The target, a GAF domain-containing protein from Actinomycetes, has this sequence: MVRHDPIAEATDSLQLFSRVSARLRERVVFDAAVWSVTDPETGLVTAPMWVQNLDGGAQCYAYWECELLEETVIPFRELARSVTAAGALRWNTGDLPGRSAQYRRLRGQGVIDELRAVLRAGGKPWGVVSLFRSTGRAPFGPTEIDVVVGLSASLGARLRSLARPPVRRVGARRSVRARHDPFRPRRNRHLDQ

The starting design is an 89-residue minibinder: DHIFSIKWLIFLIIGSKEDQKEFMKLIIEQDLKKAPKFKNKVFAPYFKEKGTDFKFSDRVYEKVKEIAIKFNDYEIDFKELKERIKSLL

The predicted pose of the binder on its target:
Amino acid sequence: MVRHDPIAEATDSLQLFSRVSARLRERVVFDAAVWSVTDPETGLVTAPMWVQNLDGGAQCYAYWECELLEETVIPFRELARSVTAAGALRWNTGDLPGRSAQYRRLRGQGVIDELRAVLRAGGKPWGVVSLFRSTGRAPFGPTEIDVVVGLSASLGARLRSLARPPVRRVGARRSVRARHDPFRPRRNRHLDQ
Amino acid sequence: DHIFSIKWLIFLIIGSKEDQKEFMKLIIEQDLKKAPKFKNKVFAPYFKEKGTDFKFSDRVYEKVKEIAIKFNDYEIDFKELKERIKSLL
């Protein structure tokens, strides 16, 4: 009987994130997650974003506002250029998390730790992930960090591959490389994007 | 996909906090058919204040991208990022 690999069969970033997150839970205990695609040139988070077990837009907005406006203990920008592509808030700070607005906000939501990673290919950030543990669990440690570090290159390469436009073999003319733009009304296909 | 992240950055800078929370819900819920309505809501007052027809051109996007790269490289902080982007708009 042929077995399929749901991760290898993913056809877009959302499918990839959901399927990797499910498999990752078999090796790393976490209660919530945020997975995002990033622009490799700017490091900015882009669509799509996949959120697991967090309250909708208000919590996600506050999370990203904090990343831009407040000092984050382990910013994604810093991880993107670090030798190690992942870090945990409490492990990496030597148990000094009470100093950050990031940590205080997480504690107000019942979260005691965050493990972050950048998903890199060719030295560029193609995505990011945050994993969260709730009150009553142990903080993340080096074993969990190492597991997630081990995913960075392969997932970065998959995200890079998924970001490329489809190759057109037929129809002599290549299609216009129009991107979905949630800020612009859709028009006809030829001028849309 | 840099065009989407650039639009999101501009929207984060000039939109109200309430508008940003609602937009984030639309992204998470994949209900993007409402996104053009938020664009018009956020940008309409800015057009009136400038007294000109504001359009997102490829040149504007490329200049915002250059500023975002400097922010990403720690050459400028968020305050300067915001000021430079606002001066383009």
């Amino acid at each position: 009987m042929v077995r399929h690999d749901p991760i290898a069969e993913a056809t877009d970033s959302l499918q990839l994130f959901s399927r990797v997150s499910a498999r990752l839970r078999e090796r790393v205990v976490f209660d919530a997650a945020v997975w995002s695609v990033t622009d490799p040139e700017t490091g900015l988070v882009t669509a799509p974003m996949w959120v697991q077990n967090l309250d909708g837009g208000a919590q996600c907005y506050a999370y990203w506002e904090c990343e831009l406006l407040e000092e984050t203990v382990i910013p994604f920008r810093e991880l993107a250029r670090s030798v190690t592509a992942a870090g945990a808030l409490r492990w990496n700070t030597g148990d000094l998390p009470g100093r950050s607005a990031q940590y205080r906000r997480l504690r107000g939501q019942g979260v005691i730790d965050e493990l972050r990673a950048v998903l890199r290919a060719g030295g560029k950030p193609w995505g990011v992930v945050s994993l969260f543990r709730s009150t009553g669990r142990a903080p993340f440690g080096p074993t969990e960090i190492d597991v997630v570090v081990g995913l960075s290159a392969s997932l970065g390469a998959r995200l890079r591959s998924l970001a490329r436009p489809p190759v057109r073999r037929v129809g002599a003319r290549r299609s216009v490389r129009a991107r979905h733009d949630p800020f612009r009304p859709r028009r006809n296909r030829h001028l849309d994007q | 996909d840099h065009i989407f992240s650039i639009k999101w950055l501009i929207f984060l800078i000039i939109g109200s906090k309430e508008d940003q929370k609602e937009f984030m819900k639309l992204i998470i819920e994949q209900d993007l058919k409402k996104a053009p309505k938020f664009k018009n809501k956020v940008f309409a007052p800015y057009f009136k204040e400038k007294g000109t027809d504001f359009k997102f051109s490829d040149r504007v996007y490329e200049k915002v991208k250059e500023i975002a790269i400097k922010f990403n490289d720690y050459e400028i902080d968020f305050k300067e990022l915001k000021e430079r982007i606002k001066s383009l708009l």

The site combines a target loop around T42, L44 and T46, strand residues M49 and V51, and a helical surface running through C60, Y61, E65, L68 and L69, with R77 and R81 to one side. The binder meets it mainly with helices 1, 2 and 4. All structures and effects on binding described here are computed, and none has been tested by experiment. Each variant is compared with the parent, the best design up to that point.

The first variant is D73N/F78P. Binder D73, in helix 4, forms a salt bridge with target R81, while F78, in helix 5, rests on target L68 and L69. The pair is predicted to be advantageous and becomes the parent. N73 only grazes R81, and P78 lies against target L69, E70 and E71. A compact, rigid proline may suit the start of this helix, although the two substitutions cannot be credited separately.

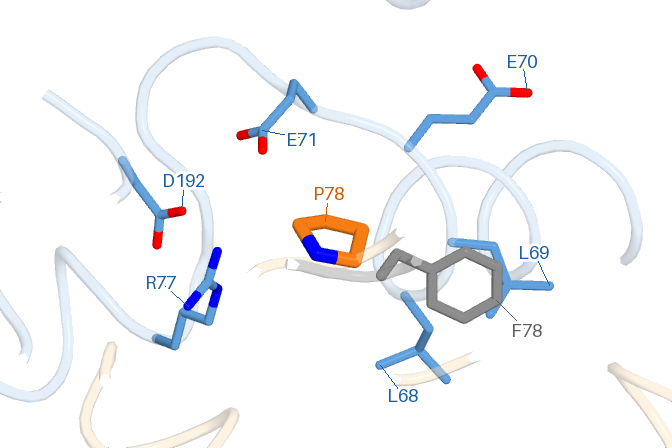
F78P near target L68, L69, E70 and E71, with the old side chain gray, the new one orange and target residues blue. Here and below, any dashes link polar atoms that lie close in one sampled model; the text counts only contacts that most of the models share.

Y74F/E75P alters the binder loop between helices 4 and 5. Y74 lies against target R77, E78 and R81, and E75 has no lasting contact. The prediction is severely damaging. The variant cannot be placed reliably on the target, so its contacts are unknown. Removing a hydroxyl beside charged residues could be responsible, as could constraining the loop with proline.

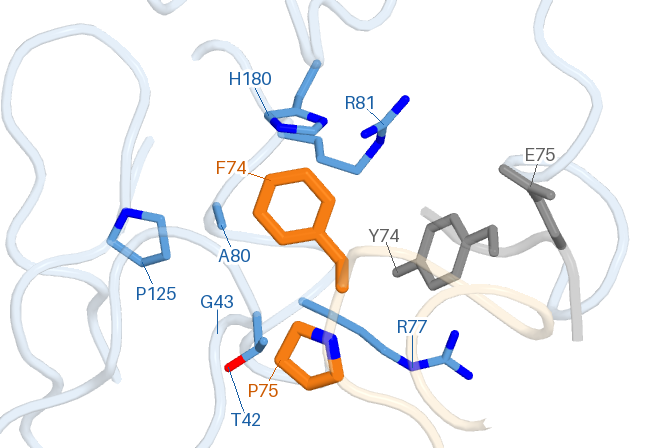
Y74F/E75P overlaid on the parent's pose, near target R77 and R81.

In L32M, the substituted loop leucine only just reaches target A47. This is predicted to be tolerated, and the parent stays. Methionine extends to target L14, A47 and P48, while binder Q30 leaves L14, so the variant may simply trade one contact for another.

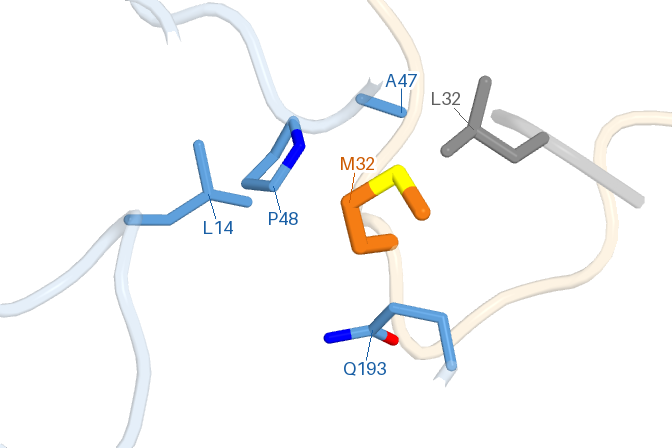
L32M beside target L14, A47 and P48.

Q20E/L81R replaces a helix 2 glutamine lying on target Y61 and a helix 5 leucine that brushes target L68 and L69. Together they are predicted to be damaging. E20 remains on Y61, and the new arginine hydrogen-bonds to the backbone of target L68. Possible costs are a negative charge near target E65 and the loss of a leucine that may support the binder's core.

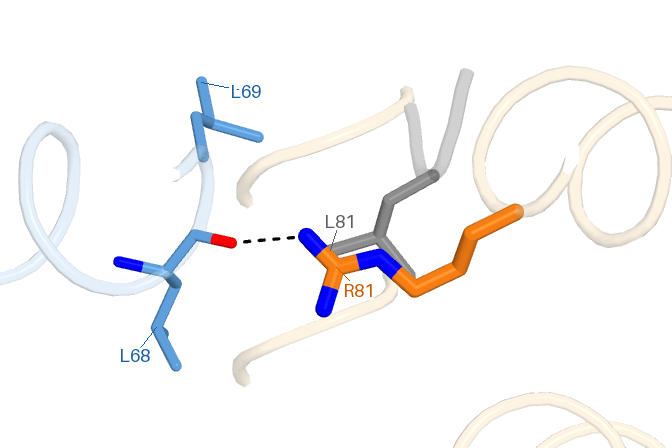
L81R beside target L68 and L69.

P45E falls in binder helix 3, where the proline makes no steady contact with the target. The substitution is predicted to be advantageous, and the parent now carries D73N/F78P/P45E. Glutamate makes no steady contact either, but binder Q20 gains a hydrogen bond to target E65, and binder L12 moves from target Y61 and L68 to W64. The effect is presumably indirect, perhaps through a more regular helix 3.

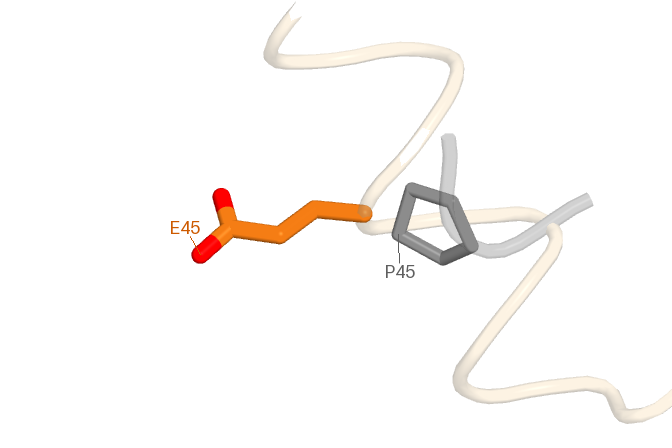
P45E, with no target residue close enough to be drawn.

Binder K21, in helix 2, leans on target Y61. K21M is predicted to leave binding essentially unchanged and is not adopted. Methionine keeps Y61 and reaches target G57, suggesting that the lysine's hydrocarbon stem matters more than its charge. The hydrogen bond from binder Q20 to target E65 disappears without evident cost.

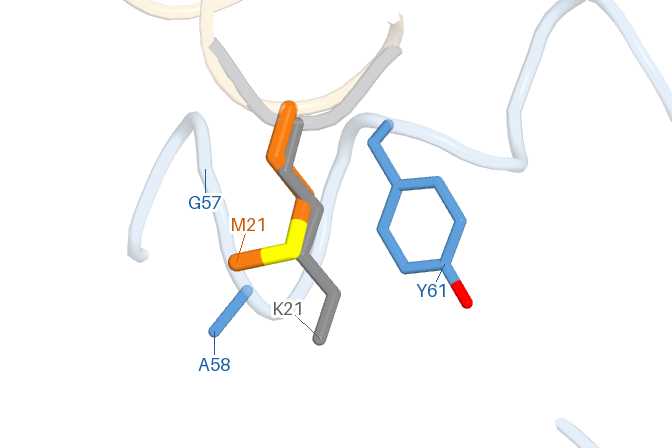
K21M against target G57, A58 and Y61.

N40G/D77A changes binder N40, a helix 3 residue with no stable target contact, and D77, a loop residue near the like-charged target E71. For this pair, the predicted effect is strongly damaging. G40 remains out of contact and A77 skims E71. Relieving the repulsion should help, so the contacts offer little explanation. Glycine may loosen helix 3, or the aspartate may be needed to cap helix 5.

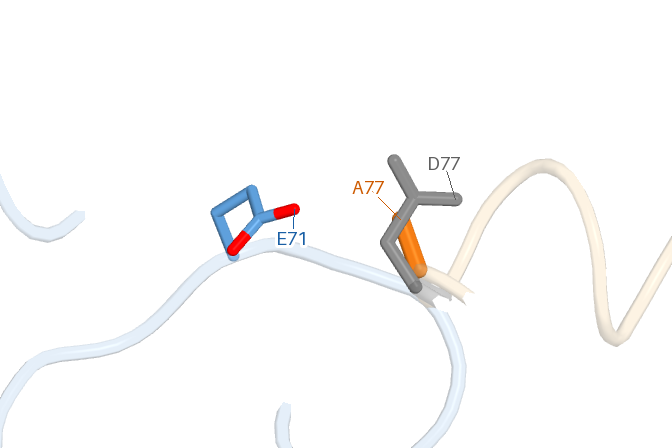
D77A beside target E71.

S5G removes a small helix 1 side chain that sits on target L44 and T46. It is predicted to be damaging. Glycine makes only glancing contact with target L44, V45 and T46, and binder W8 also loses T46. The likely costs are poorer packing against the target loop and a more flexible helix.

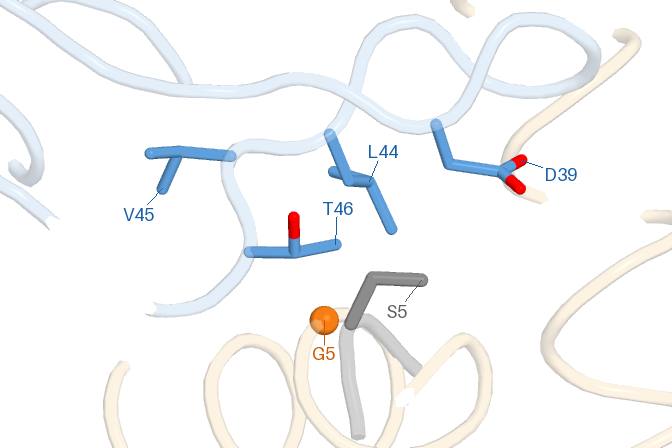
S5G near target D39, L44, V45 and T46.

Q20T replaces the binder glutamine that hydrogen-bonds to target E65. The model predicts a highly damaging effect. Threonine lies on target Y61 and no longer bonds to E65. Since K21M loses that bond harmlessly, there is probably a further cause: a short, β-branched side chain may fit helix 2 poorly.

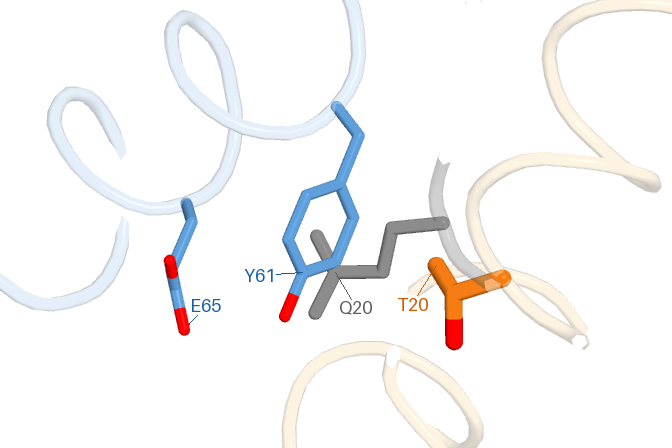
Q20T beside target Y61 and E65.

Q20R/F71D changes the same glutamine along with binder F71 in helix 4, which packs against target L68 and R77 and makes a backbone hydrogen bond to R77. This combination is predicted to be very damaging. R20 forms a salt bridge with target E65 and D71 forms one with R77, but the aromatic packing is gone and the binder shifts. Exposed charge pairs plausibly make a poor exchange for a nonpolar contact, though neither substitution is tested alone.

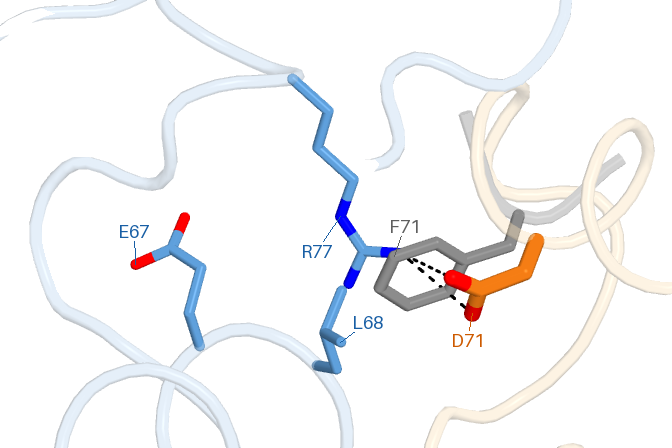
F71D near target E67, L68 and R77.

E18K/D58P involves binder positions in helices 2 and 4, neither in steady contact with the target. Both together are predicted to be tolerated, leaving the parent in place. The new residues also stay clear of the target, which probably explains the lack of effect. Again, binder Q20 loses its hydrogen bond without a clear penalty.

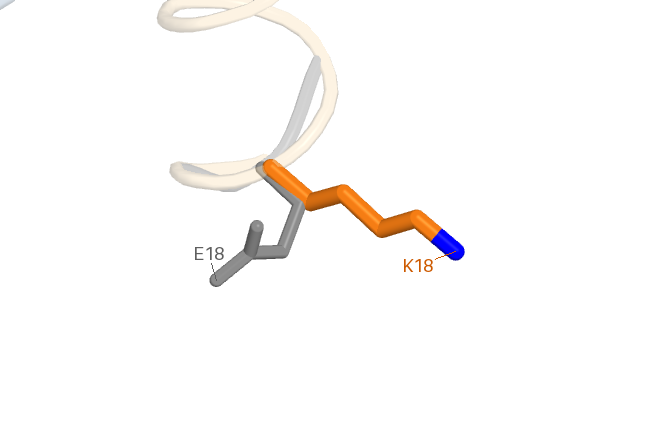
E18K, with no target residue near enough to appear.

Binder I13, in helix 1, packs against target L69. A damaging effect is predicted for I13F. Despite its greater size, phenylalanine hardly meets L69, which suggests that the flat ring fits this spot less well than a branched aliphatic side chain.

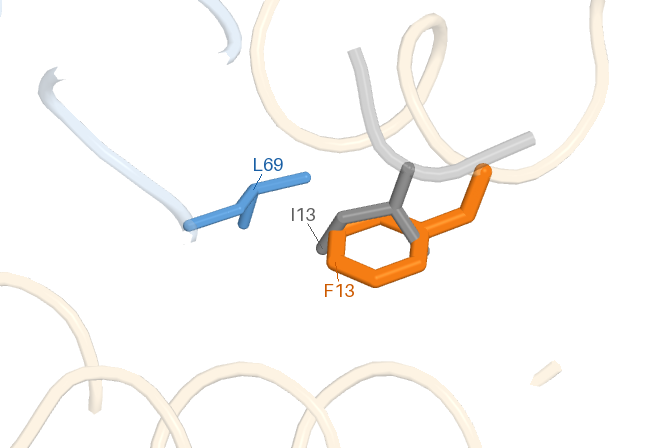
I13F beside target L69.

D1H/P78K substitutes the binder's first residue, which grazes target T46, and the proline resting on target L69, E70 and E71. The variant is predicted to be severely damaging. H1 brushes target E41, while K78 hydrogen-bonds to the backbone of target C66, E67 and E70 and packs against L68, L69 and E70. Binder I13 loses L69. Confining a charged lysine and giving up proline's rigidity may outweigh the new bonds, although D1H could contribute.

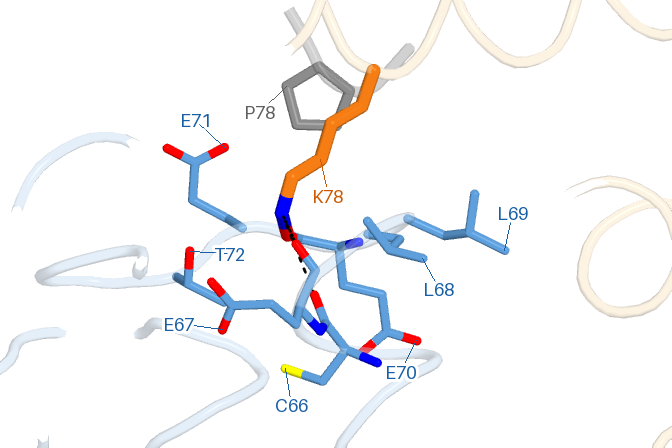
P78K among target residues C66 to T72.

K17P/M24Y lies within binder helix 2. K17 touches target Y61, and M24 nestles among target M49, C60 and Y61. Here the prediction is strongly damaging. P17 keeps Y61, but Y24 retains only M49 and C60, and binder K21 also leaves Y61. Tyrosine may be too bulky and rigid for the methionine's place, and proline may disturb the helix.

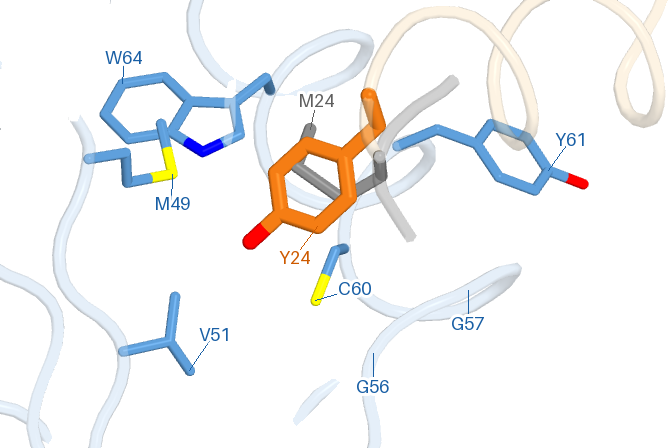
M24Y among target M49, V51, C60, Y61 and W64.

M24Y/K65H combines that methionine substitution with one in helix 4, where binder K65 packs against target E41 and forms a salt bridge with it. This too is predicted to be highly damaging. Y24 is displaced from the methionine's contacts and only skims target G56 and G57, while H65 makes a hydrogen bond to E41 in place of the salt bridge. Both M24Y variants point to a poor fit for tyrosine, but neither isolates it.

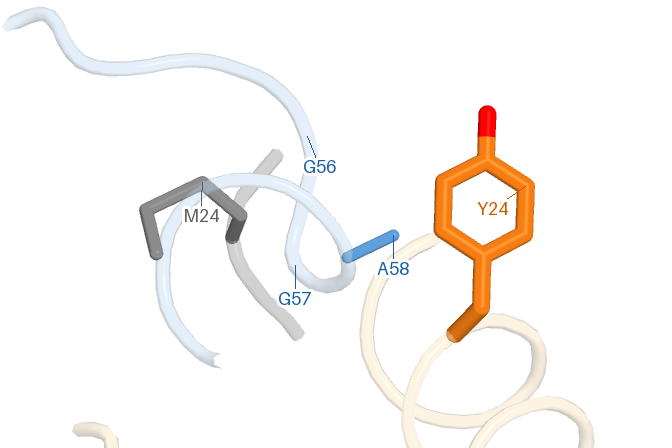
M24Y near target G56, G57 and A58.

Q20T/K21M changes the binder neighbors that hydrogen-bond to target E65 and lean on target Y61, respectively. The pair is predicted to be damaging, though less so than Q20T alone. T20 lies on Y61, and M21 spreads across target G57, A58 and Y61. Methionine's broader packing may partly offset the threonine.

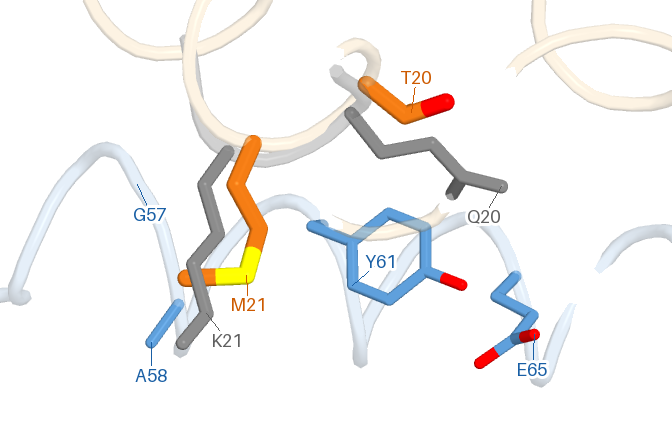
Q20T/K21M beside target G57, A58, Y61 and E65.

The best design overall is P45E/D73N/F78P, with a confidently modeled interface and a large predicted advantage over the start: DHIFSIKWLIFLIIGSKEDQKEFMKLIIEQDLKKAPKFKNKVFAEYFKEKGTDFKFSDRVYEKVKEIAIKFNNYEIDPKELKERIKSLL

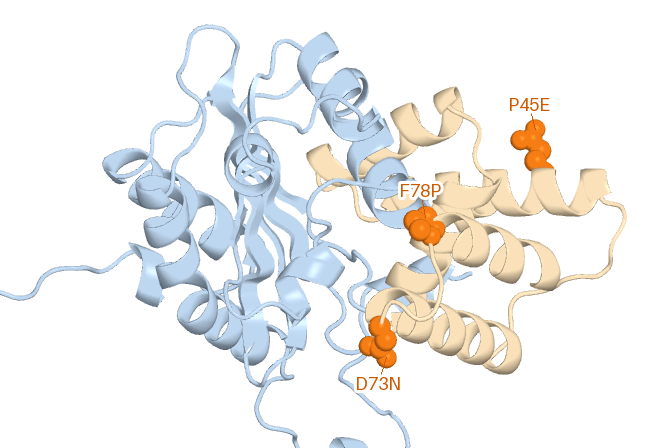
The final complex, with the target pale blue, the binder pale orange and side chains that differ from the start as orange spheres.

The predictions favor a binder that covers this target's nonpolar surface with closely fitting side chains. In helix 1, F4, S5, W8 and L9 cover the target loop from L44 to A47, while L12 meets target W64 and I13 meets target L69. Serine is preferred to glycine at position 5, and isoleucine to phenylalanine at 13. In helix 2, flexible M24 and aliphatic I28 cover target M49, V51 and C60. Position 21 accepts lysine or methionine against target Y61, and glutamine is the best residue tried at 20.

On the other side, the favored design keeps binder K65 paired with target E41, aromatic F71 on target L68 and R77, and Y74 along target R77 and R81. It has neutral N73 hydrogen-bonded to target R81 and compact P78 against target L69 to E71. Away from the interface, glutamate is preferred to proline at binder position 45. With the caution that several were tried only in pairs, the predictions argue against glycine in the helices, threonine at 20, tyrosine at 24, and charged replacements at binder positions 71, 78 and 81, even when those add salt bridges or hydrogen bonds.